The target was the bacterial ribosomal RNA large subunit methyltransferase H.

Target sequence: MKWSVVAVGRVKESWYREAIAEYHGRLQRYRPVSLVEVSEERLIQGREAQVMRKEAERLEAACPPGIRIALTERGARVTTQQLADKLAAFEGQGVPHLSFVLGGPQGLDADFVKSCQWELSLSPLTFPYQLARLVLVEQLYRCETLRRGEPYHKA

Starting minibinder: GKSLYERILELAEEYRESGMSEEALEELIEKVREEFRKKYGSDDVEILEIEDGLLTFRDPDEEDVVYNVYISRRRR

Modelled complex:
């Protein structure tokens, strides 16, 4: 099973990019993981729903056929072990691809979220989008080390 | 097979194993252009940046889509 991280907007801050690059590099030893960024739609006040729909169209087009996991604040809250178990269950379905999807500043379009196979929350706390992306990539690496019994996850 | 992204990941690994000289980076870029030529019939790839340990390039068919590939741990 191949993975993609498909997100609205470019990560521009060097220290976020360097940290993401570190964990992305570690992930490649376990499986192919694509880091994909789609254009952010310019916000026009009062048109937030239109912005979210256009961004969702770009996200959907960038996701390979397979399972999509929407990242939202309202999604399922899980431990690292529970996340690893869920990802293993998806892999057991024999689907070729798993996409983790992060929306832009306005969030993910509600209809797009409903079309996804699962809704995940990284935290009940609100994160800046660059930090959320870093946390996701780190947690994916952590899940891979846990599944393989490698020394990284100690909690 | 392997996707274009997976091929580029493999090329990045070769670059890291080669010692990451300026000549090795130029060779990596040339090999990436070769992979684009194989897939699209053109080596006109839009490389947006090479920094922060990432090679960033635009999808030739989807102007709103950008890919990031890990190439090195410490480029600065």
């Amino acid at each position: 099973m191949k993975w993609s991280v498909v997100a609205v907007g470019r990560v521009k801050e060097s220290w976020y990019r360097e940290a993401i690059a570190e964990y992305h590099g570690r992930l490649q030893r376990y499986r192919p993981v694509s880091l994909v960024e789609v254009s952010e739609e310019r916000l026009i006040q009062g048109r937030e729903a239109q912005v979210m729909r256009k961004e969702a169209e770009r996200l959907e087009a960038a996701c390979p056929p397979g399972i999509r996991i929407a990242l939202t604040e309202r999604g399922a809250r899980v431990t690292t072990q529970q996340l690893a178990d869920k990802l293993a269950a998806f892999e057991g379905q024999g689907v070729p691809h798993l996409s983790f999807v992060l929306g832009g500043p306005q969030g993910l379009d509600a209809d797009f979220v409903k079309s996804c196979q699962w809704e995940l929350s990284l935290s009940p706390l609100t994160f800046p989008y660059q930090l959320a992306r870093l946390v996701l990539v780190e947690q994916l690496y952590r899940c891979e080390t846990l599944r393989r019994g490698e020394p990284y996850h100690k909690a | 097979g392997k996707s274009l992204y997976e091929r580029i990941l493999e090329l990045a690994e070769e670059y890291r194993e080669s010692g990451m000289s300026e000549e090795a980076l130029e060779e990596l870029i040339e090999k990436v252009r070769e992979e684009f030529r194989k897939k699209y019939g053109s080596d006109d790839v839009e490389i947006l940046e090479i920094e922060d340990g990432l090679l960033t390039f635009r999808d030739p068919d989807e102007e709103d889509v950008v890919y990031n590939v890990y190439i090195s741990r410490r480029r600065r």

Every structure here was predicted, and every verdict on binding was computed from those structures rather than measured.

## Trial 1: Positions 43, 54 and 70

With the mutations D43→L, L54→F and Y70→W, the binder was predicted to bind more weakly. Its L54 and Y70, on neighbouring strands, had rested against a target helix, L54 on R17 and A21, and Y70 on A21, H24 and G25. D43 had no lasting contact. The larger rings may have fitted poorly, but the variant could not be placed reliably on the target. The starting design remained the template, the best design so far.

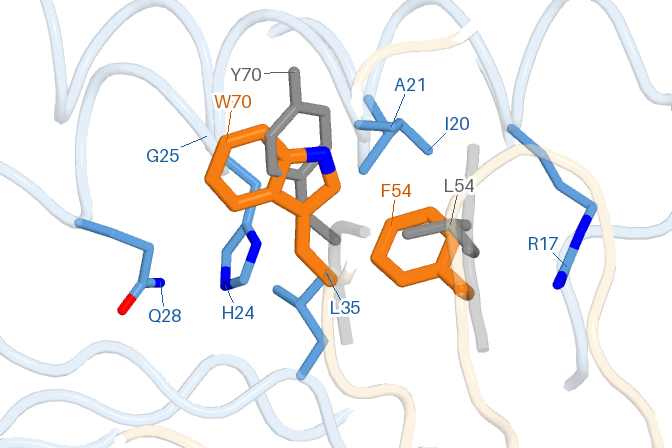
L54→F and Y70→W near target R17, A21 and H24, with old side chains gray, new ones orange and target residues blue. In every panel, a dashed line is a polar contact in that particular model; the text counts only contacts that most of the models share.

## Trial 2: Positions 49 and 66

E49→Y and V66→F weakened the modelled interaction. E49 had formed salt bridges with target R10 and R17, whereas the uncharged tyrosine found no steady partner. F66 kept the backbone hydrogen bond to target E37, but leaned on that residue instead of R10. Binder V65 gained a contact, while the first helix lost part of its hold. The missing salt bridges were a plausible cause, though untested alone.

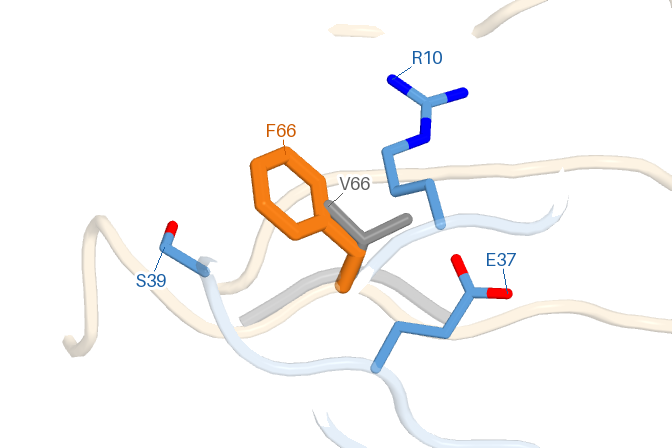
V66→F beside target R10, E37 and S39.

## Trial 3: Positions 56 and 73

Predicted affinity was far lower with T56→Y and R73→Y. T56 had hydrogen-bonded to target R17, and R73 had made a salt bridge with target E22. Tyrosine offered neither threonine's short reach nor arginine's charge, and no trustworthy complex emerged.

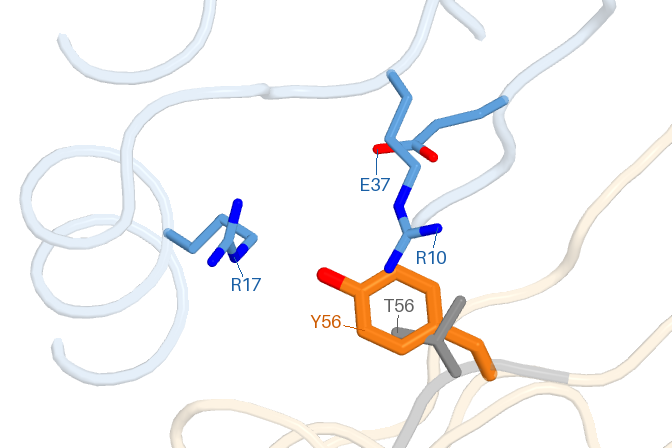
T56→Y near target R10, R17 and E37.

## Trial 4: Positions 9, 51 and 54

The variant carrying L9→M, E51→K and L54→I was expected to be a much weaker binder. L9 had lain against target Q28, E51 had grazed target R17, and L54 had covered target R17 and A21. Isoleucine branches closer to the backbone than leucine, which may have mattered, but without a credible pose the cause stayed open.

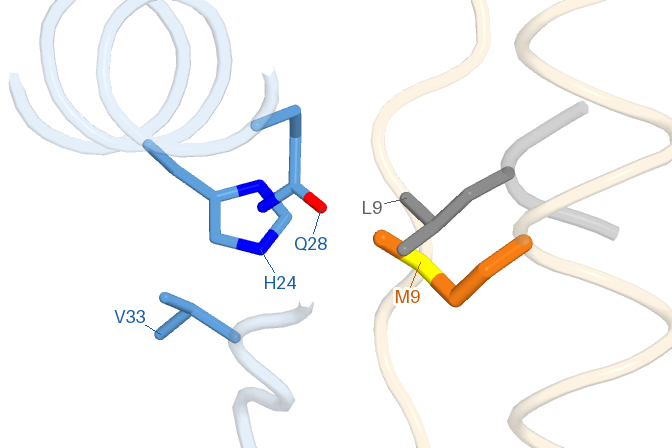
L9→M near target H24, Q28 and V33.

## Trial 5: Positions 51 and 69

E51→D and V69→S were predicted to diminish binding sharply. E51 had only skimmed target R17, and V69 target H24, so contacts did not explain why the placement became uncertain. Aspartate and serine both favor strands less than the residues they replaced, and may have unsettled the binder's sheet.

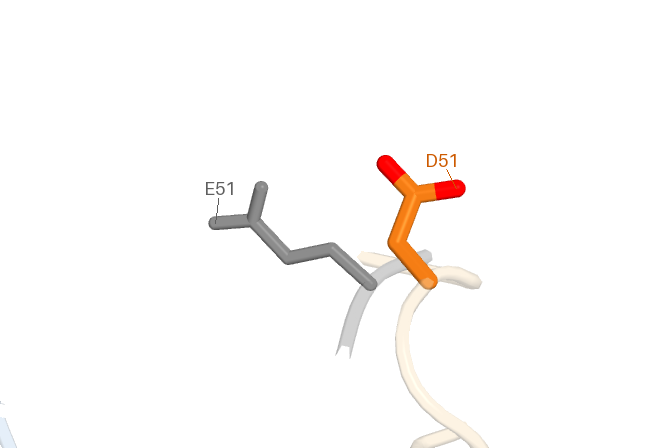
E51→D, with no target residue close enough to be drawn.

## Trial 6: Positions 6 and 68

The modelled interaction got much weaker with E6→V and N68→Q. E6 had packed against target K2 and P32, forming a salt bridge with K2. N68 had paired its backbone with target L35 and hydrogen-bonded to target E37. Valine removed the charge, and glutamine moved the amide farther out. Either could have cost the design its well-defined pose.

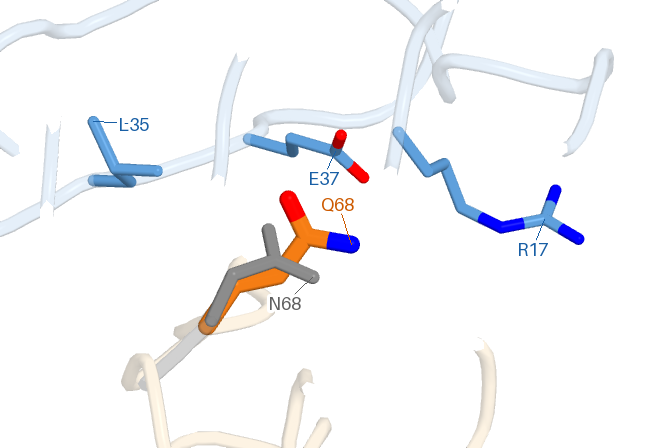
N68→Q beside target R17, L35 and E37.

## Trial 7: Positions 52 and 73

D52→E together with R73→E lowered predicted affinity. D52 had nestled among target S14, R17 and E18, with a hydrogen bond to S14 and a salt bridge to R17. The new pose was unreliable, but a longer acid may have overshot those partners, and E73 risked repulsion from target E22.

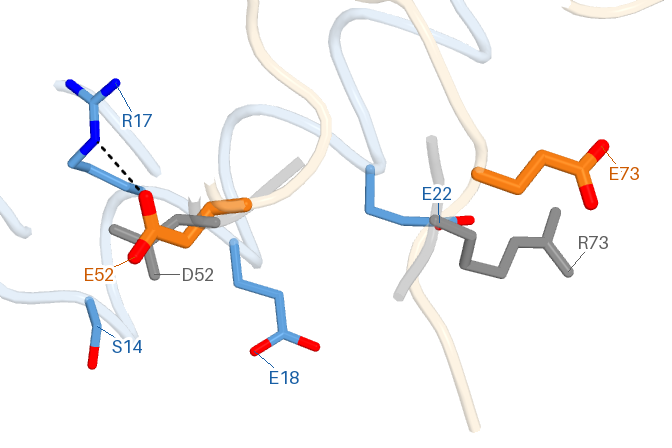
D52→E and R73→E near target S14, R17, E18 and E22.

## Trial 8: Positions 64 and 68

With D64→N and N68→H, the design was expected to be a weaker binder. D64 had held target S39 through backbone and side-chain hydrogen bonds, and target R58 through a salt bridge that neutral asparagine could not make. Histidine put a ring where N68 had met target L35 and E37. Both mutations thus altered the pairing with the target's strand, and no dependable pose was found.

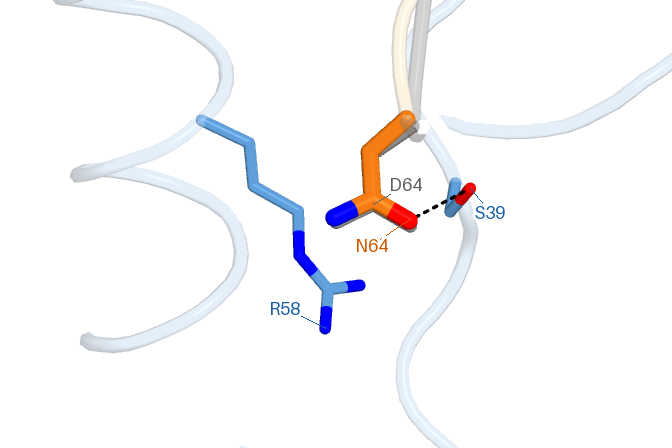
D64→N beside target S39 and R58.

## Trial 9: Positions 9, 54 and 70

L9→Y, L54→E and Y70→T left predicted affinity far lower and the complex poorly defined. Tyrosine added bulk where L9 had met target Q28. More suggestively, L54 and Y70 had both covered target A21, and a charged glutamate and a small threonine probably suited that nonpolar spot badly.

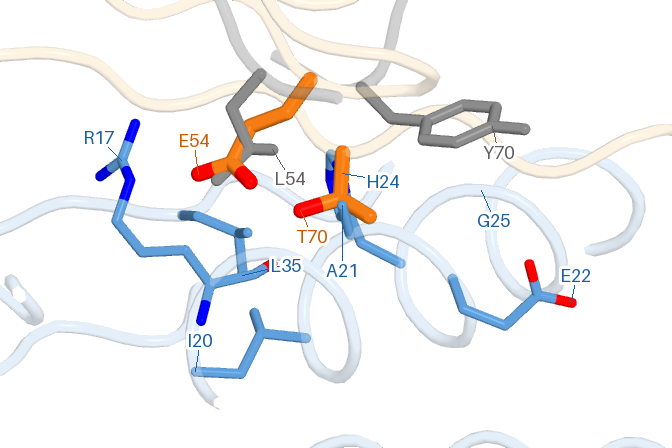
Y70→T and L54→E, overlaid on the template's pose, near target R17, A21, H24 and G25.

## Trial 10: Position 70

Y70→L alone was predicted to diminish binding greatly. The tyrosine had lain across target A21, H24 and G25, and with leucine there was no convincing pose. Alanine and glycine leave a shallow surface on a helix, which a flat ring can cover well. Being hydrophobic was apparently not enough here.

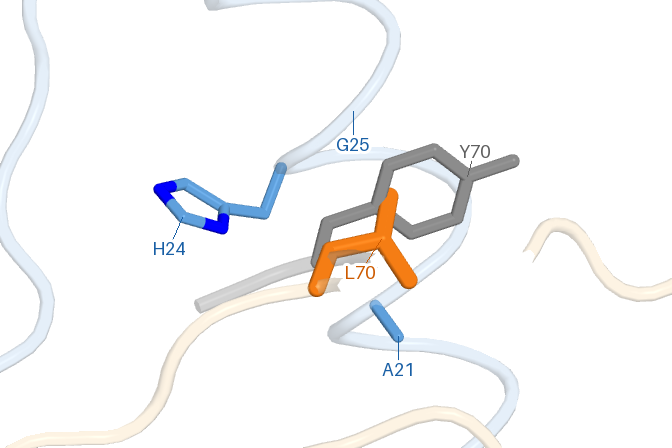
Y70→L facing target A21, H24 and G25.

## Trial 11: Position 73

R73→K left predicted affinity about the same. The salt bridge to target E22 faded to a glancing contact, and binder E6 slipped off target P32. That salt bridge therefore seemed to contribute little. The starting design was still the template.

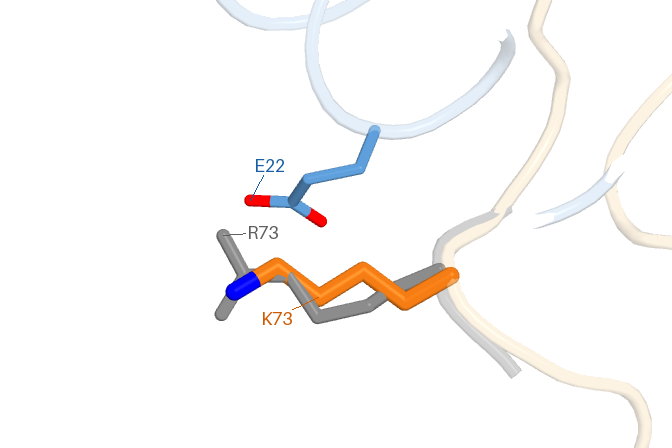
R73→K beside target E22.

## Trial 12: Positions 54 and 66

With L54→Y and V66→I, the binder was predicted to bind more tightly. Where leucine had covered target R17 and A21, tyrosine reached across A21, H24 and L35 and hydrogen-bonded to H24. I66 preserved valine's contacts with target R10 and E37. Binder Y5 traded its hydrogen bonds to target H24 and L35 for one to S34, with smaller shifts at binder E6 and D64.

The hydroxyl, which phenylalanine had lacked in trial 1, offered an attractive explanation, although no variant isolated it. Both mutations entered the template.

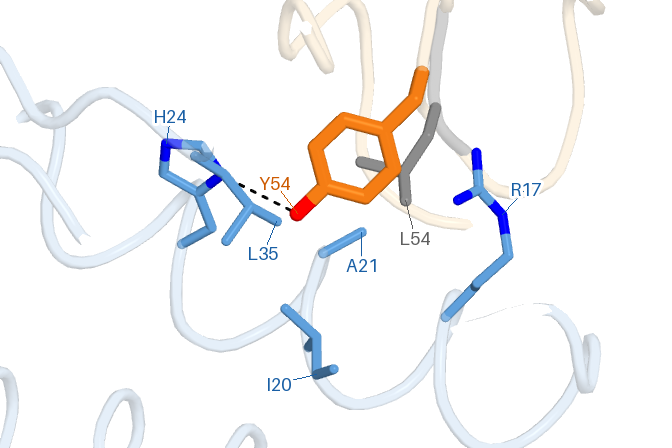
L54→Y among target R17, I20, A21, H24 and L35.

## Trial 13: Position 51

E51→K, now by itself, was predicted to boost binding. Glutamate had brushed target R17, and lysine only brushed target S14 and R17, so direct contacts did not explain the gain. It may have helped to offset the nearby binder acids E49 and D52. The result suggested that the loss in trial 4 involved the accompanying mutations. K51 was carried forward.

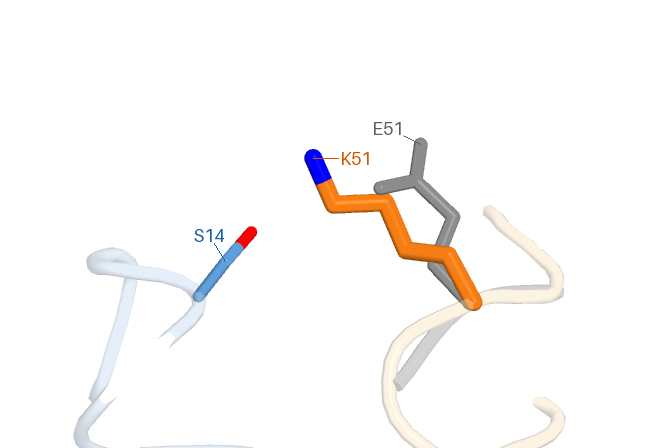
E51→K near target S14.

## Trial 14: Positions 63, 70 and 73

The combination E63→I, Y70→R and R73→Y was predicted to bind far more weakly. E63 had scarcely reached target S39, and R73 now sat near the like-charged target R26, so neither had much to lose. With no reliable pose to inspect, the likeliest cause was the removal of Y70's ring from target A21, H24 and G25, as in trial 10.

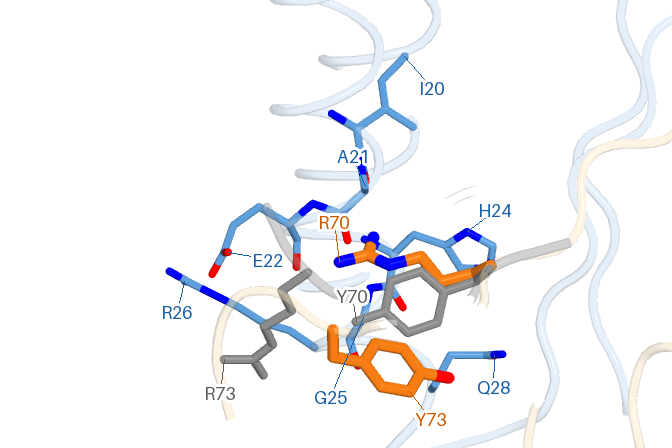
Y70→R and R73→Y, overlaid on the template's pose, near target A21, E22, H24, G25 and R26.

## Trial 15: Positions 9 and 27

L9→A and E27→R strengthened the modelled interaction. L9 had by now been only grazing target S34, and neither new residue made steady contact. However, binder E6 regained its packing and salt bridge with target K2, and Y5 returned from target S34 to the backbone of L35, while D64 lost a backbone hydrogen bond to target S39. The smaller alanine may have let the first helix settle closer. Both mutations joined the template.

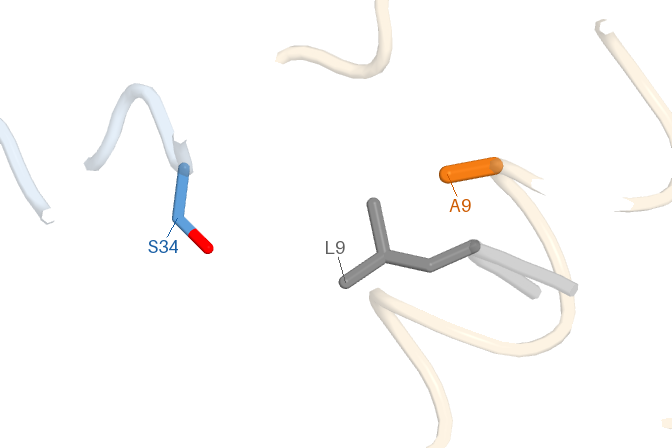
L9→A near target S34.

## Trial 16: Positions 51, 68 and 72

Predicted affinity fell steeply with K51→S, N68→Q and S72→D. K51 had lightly touched target S14 and R17, and S72 target A21, while N68 had been firmly engaged with target L35 and E37. As in trial 6, a variant with glutamine there had no clear pose, although giving up the helpful K51 could also have contributed.

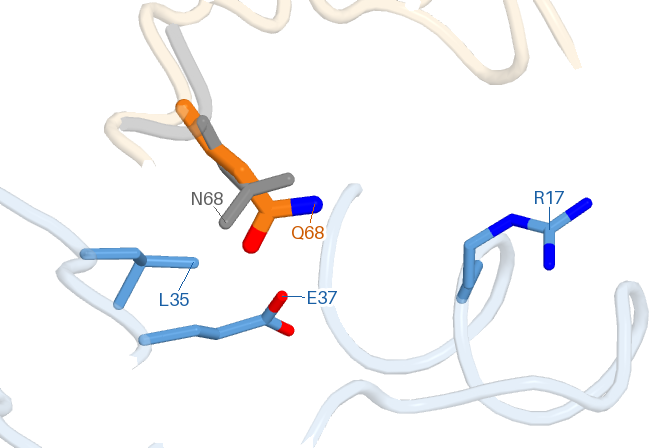
N68→Q near target R17, L35 and E37.

## Trial 17: Positions 54, 68 and 73

Y54→L, N68→H and R73→L produced what was expected to be a much weaker binder. Leucine could not supply Y54's hydrogen bond to target H24, and histidine again replaced the amide facing target E37. R73 had made only marginal contact with target E22. The complex was too uncertain to separate these effects, and the template stood.

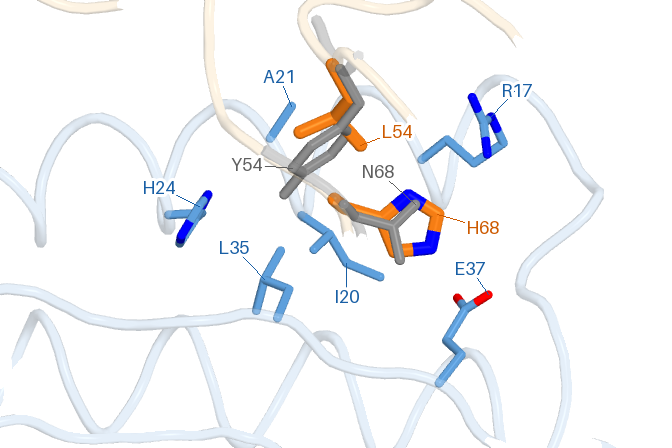
N68→H and Y54→L near target A21, H24, L35 and E37.

## Trial 18: Positions 20, 28 and 73

The design with M20→E, L28→F and R73→L was predicted to bind more tightly. Binder positions 20 and 28 had no steady target contact before or after. L73, however, packed against target E18, A21 and E22, presumably using the glutamates' nonpolar stems, where arginine had hardly made contact. Binder D64 also recovered its backbone hydrogen bond to target S39. Leucine was the most visible contributor, though the other mutations may have helped through the fold. All three were kept.

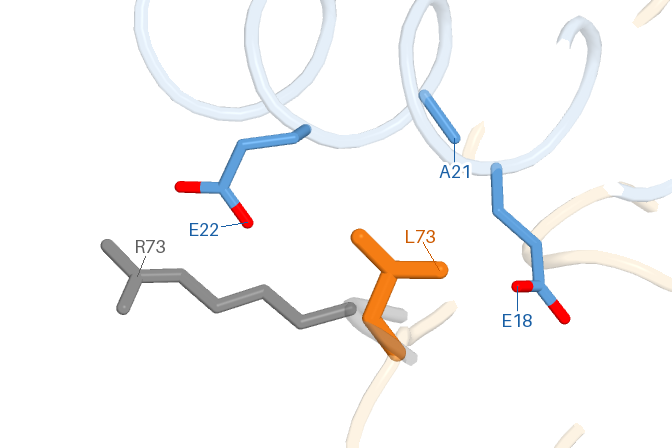
R73→L against target E18, A21 and E22.

## The final design

The design from trial 18 was the best overall, with a confidently modelled interface and far higher predicted affinity than the start. It carried L9→A, M20→E, E27→R, L28→F, E51→K, L54→Y, V66→I and R73→L.

Final sequence: GKSLYERIAELAEEYRESGESEEALERFIEKVREEFRKKYGSDDVEILEIKDGYLTFRDPDEEDVIYNVYISLRRR

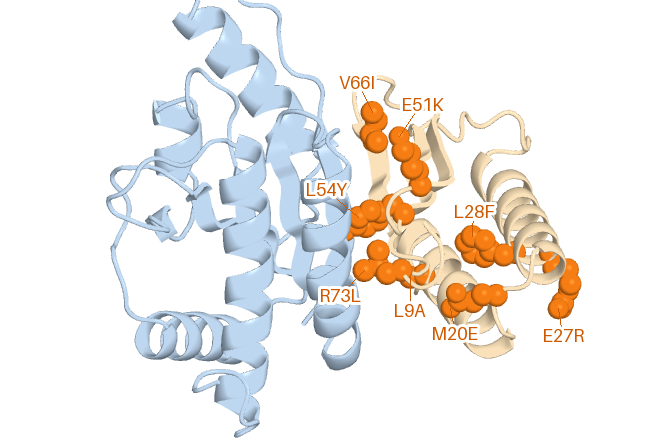
The final complex, with the target pale blue, the binder pale orange and the mutated side chains as orange spheres.

## What the target wanted

The predictions favored a binder strand paired with the target's L35 to S39, through the backbones of D64, I66 and N68. Along it, they favored an acid at 64 for target R58, a branched hydrophobic residue at 66 for target R10, and a short amide at 68 for target E37. Binder Y5 and E6 supported this edge at target L35 and K2.

Against the target helix, they favored tyrosines at binder positions 54 and 70 around A21 and H24, with leucine at 73 alongside. The target's R10 and R17 were best served by keeping the binder acids E49 and D52 and the small hydroxyl of T56. At the margins, lysine at 51 and alanine at 9 were preferred.

The predictions argued most directly against replacing Y70. They also disfavored variants that enlarged N68, T56 or D52, or neutralized E6, E49 or D64, although those mutations were only ever tested alongside others.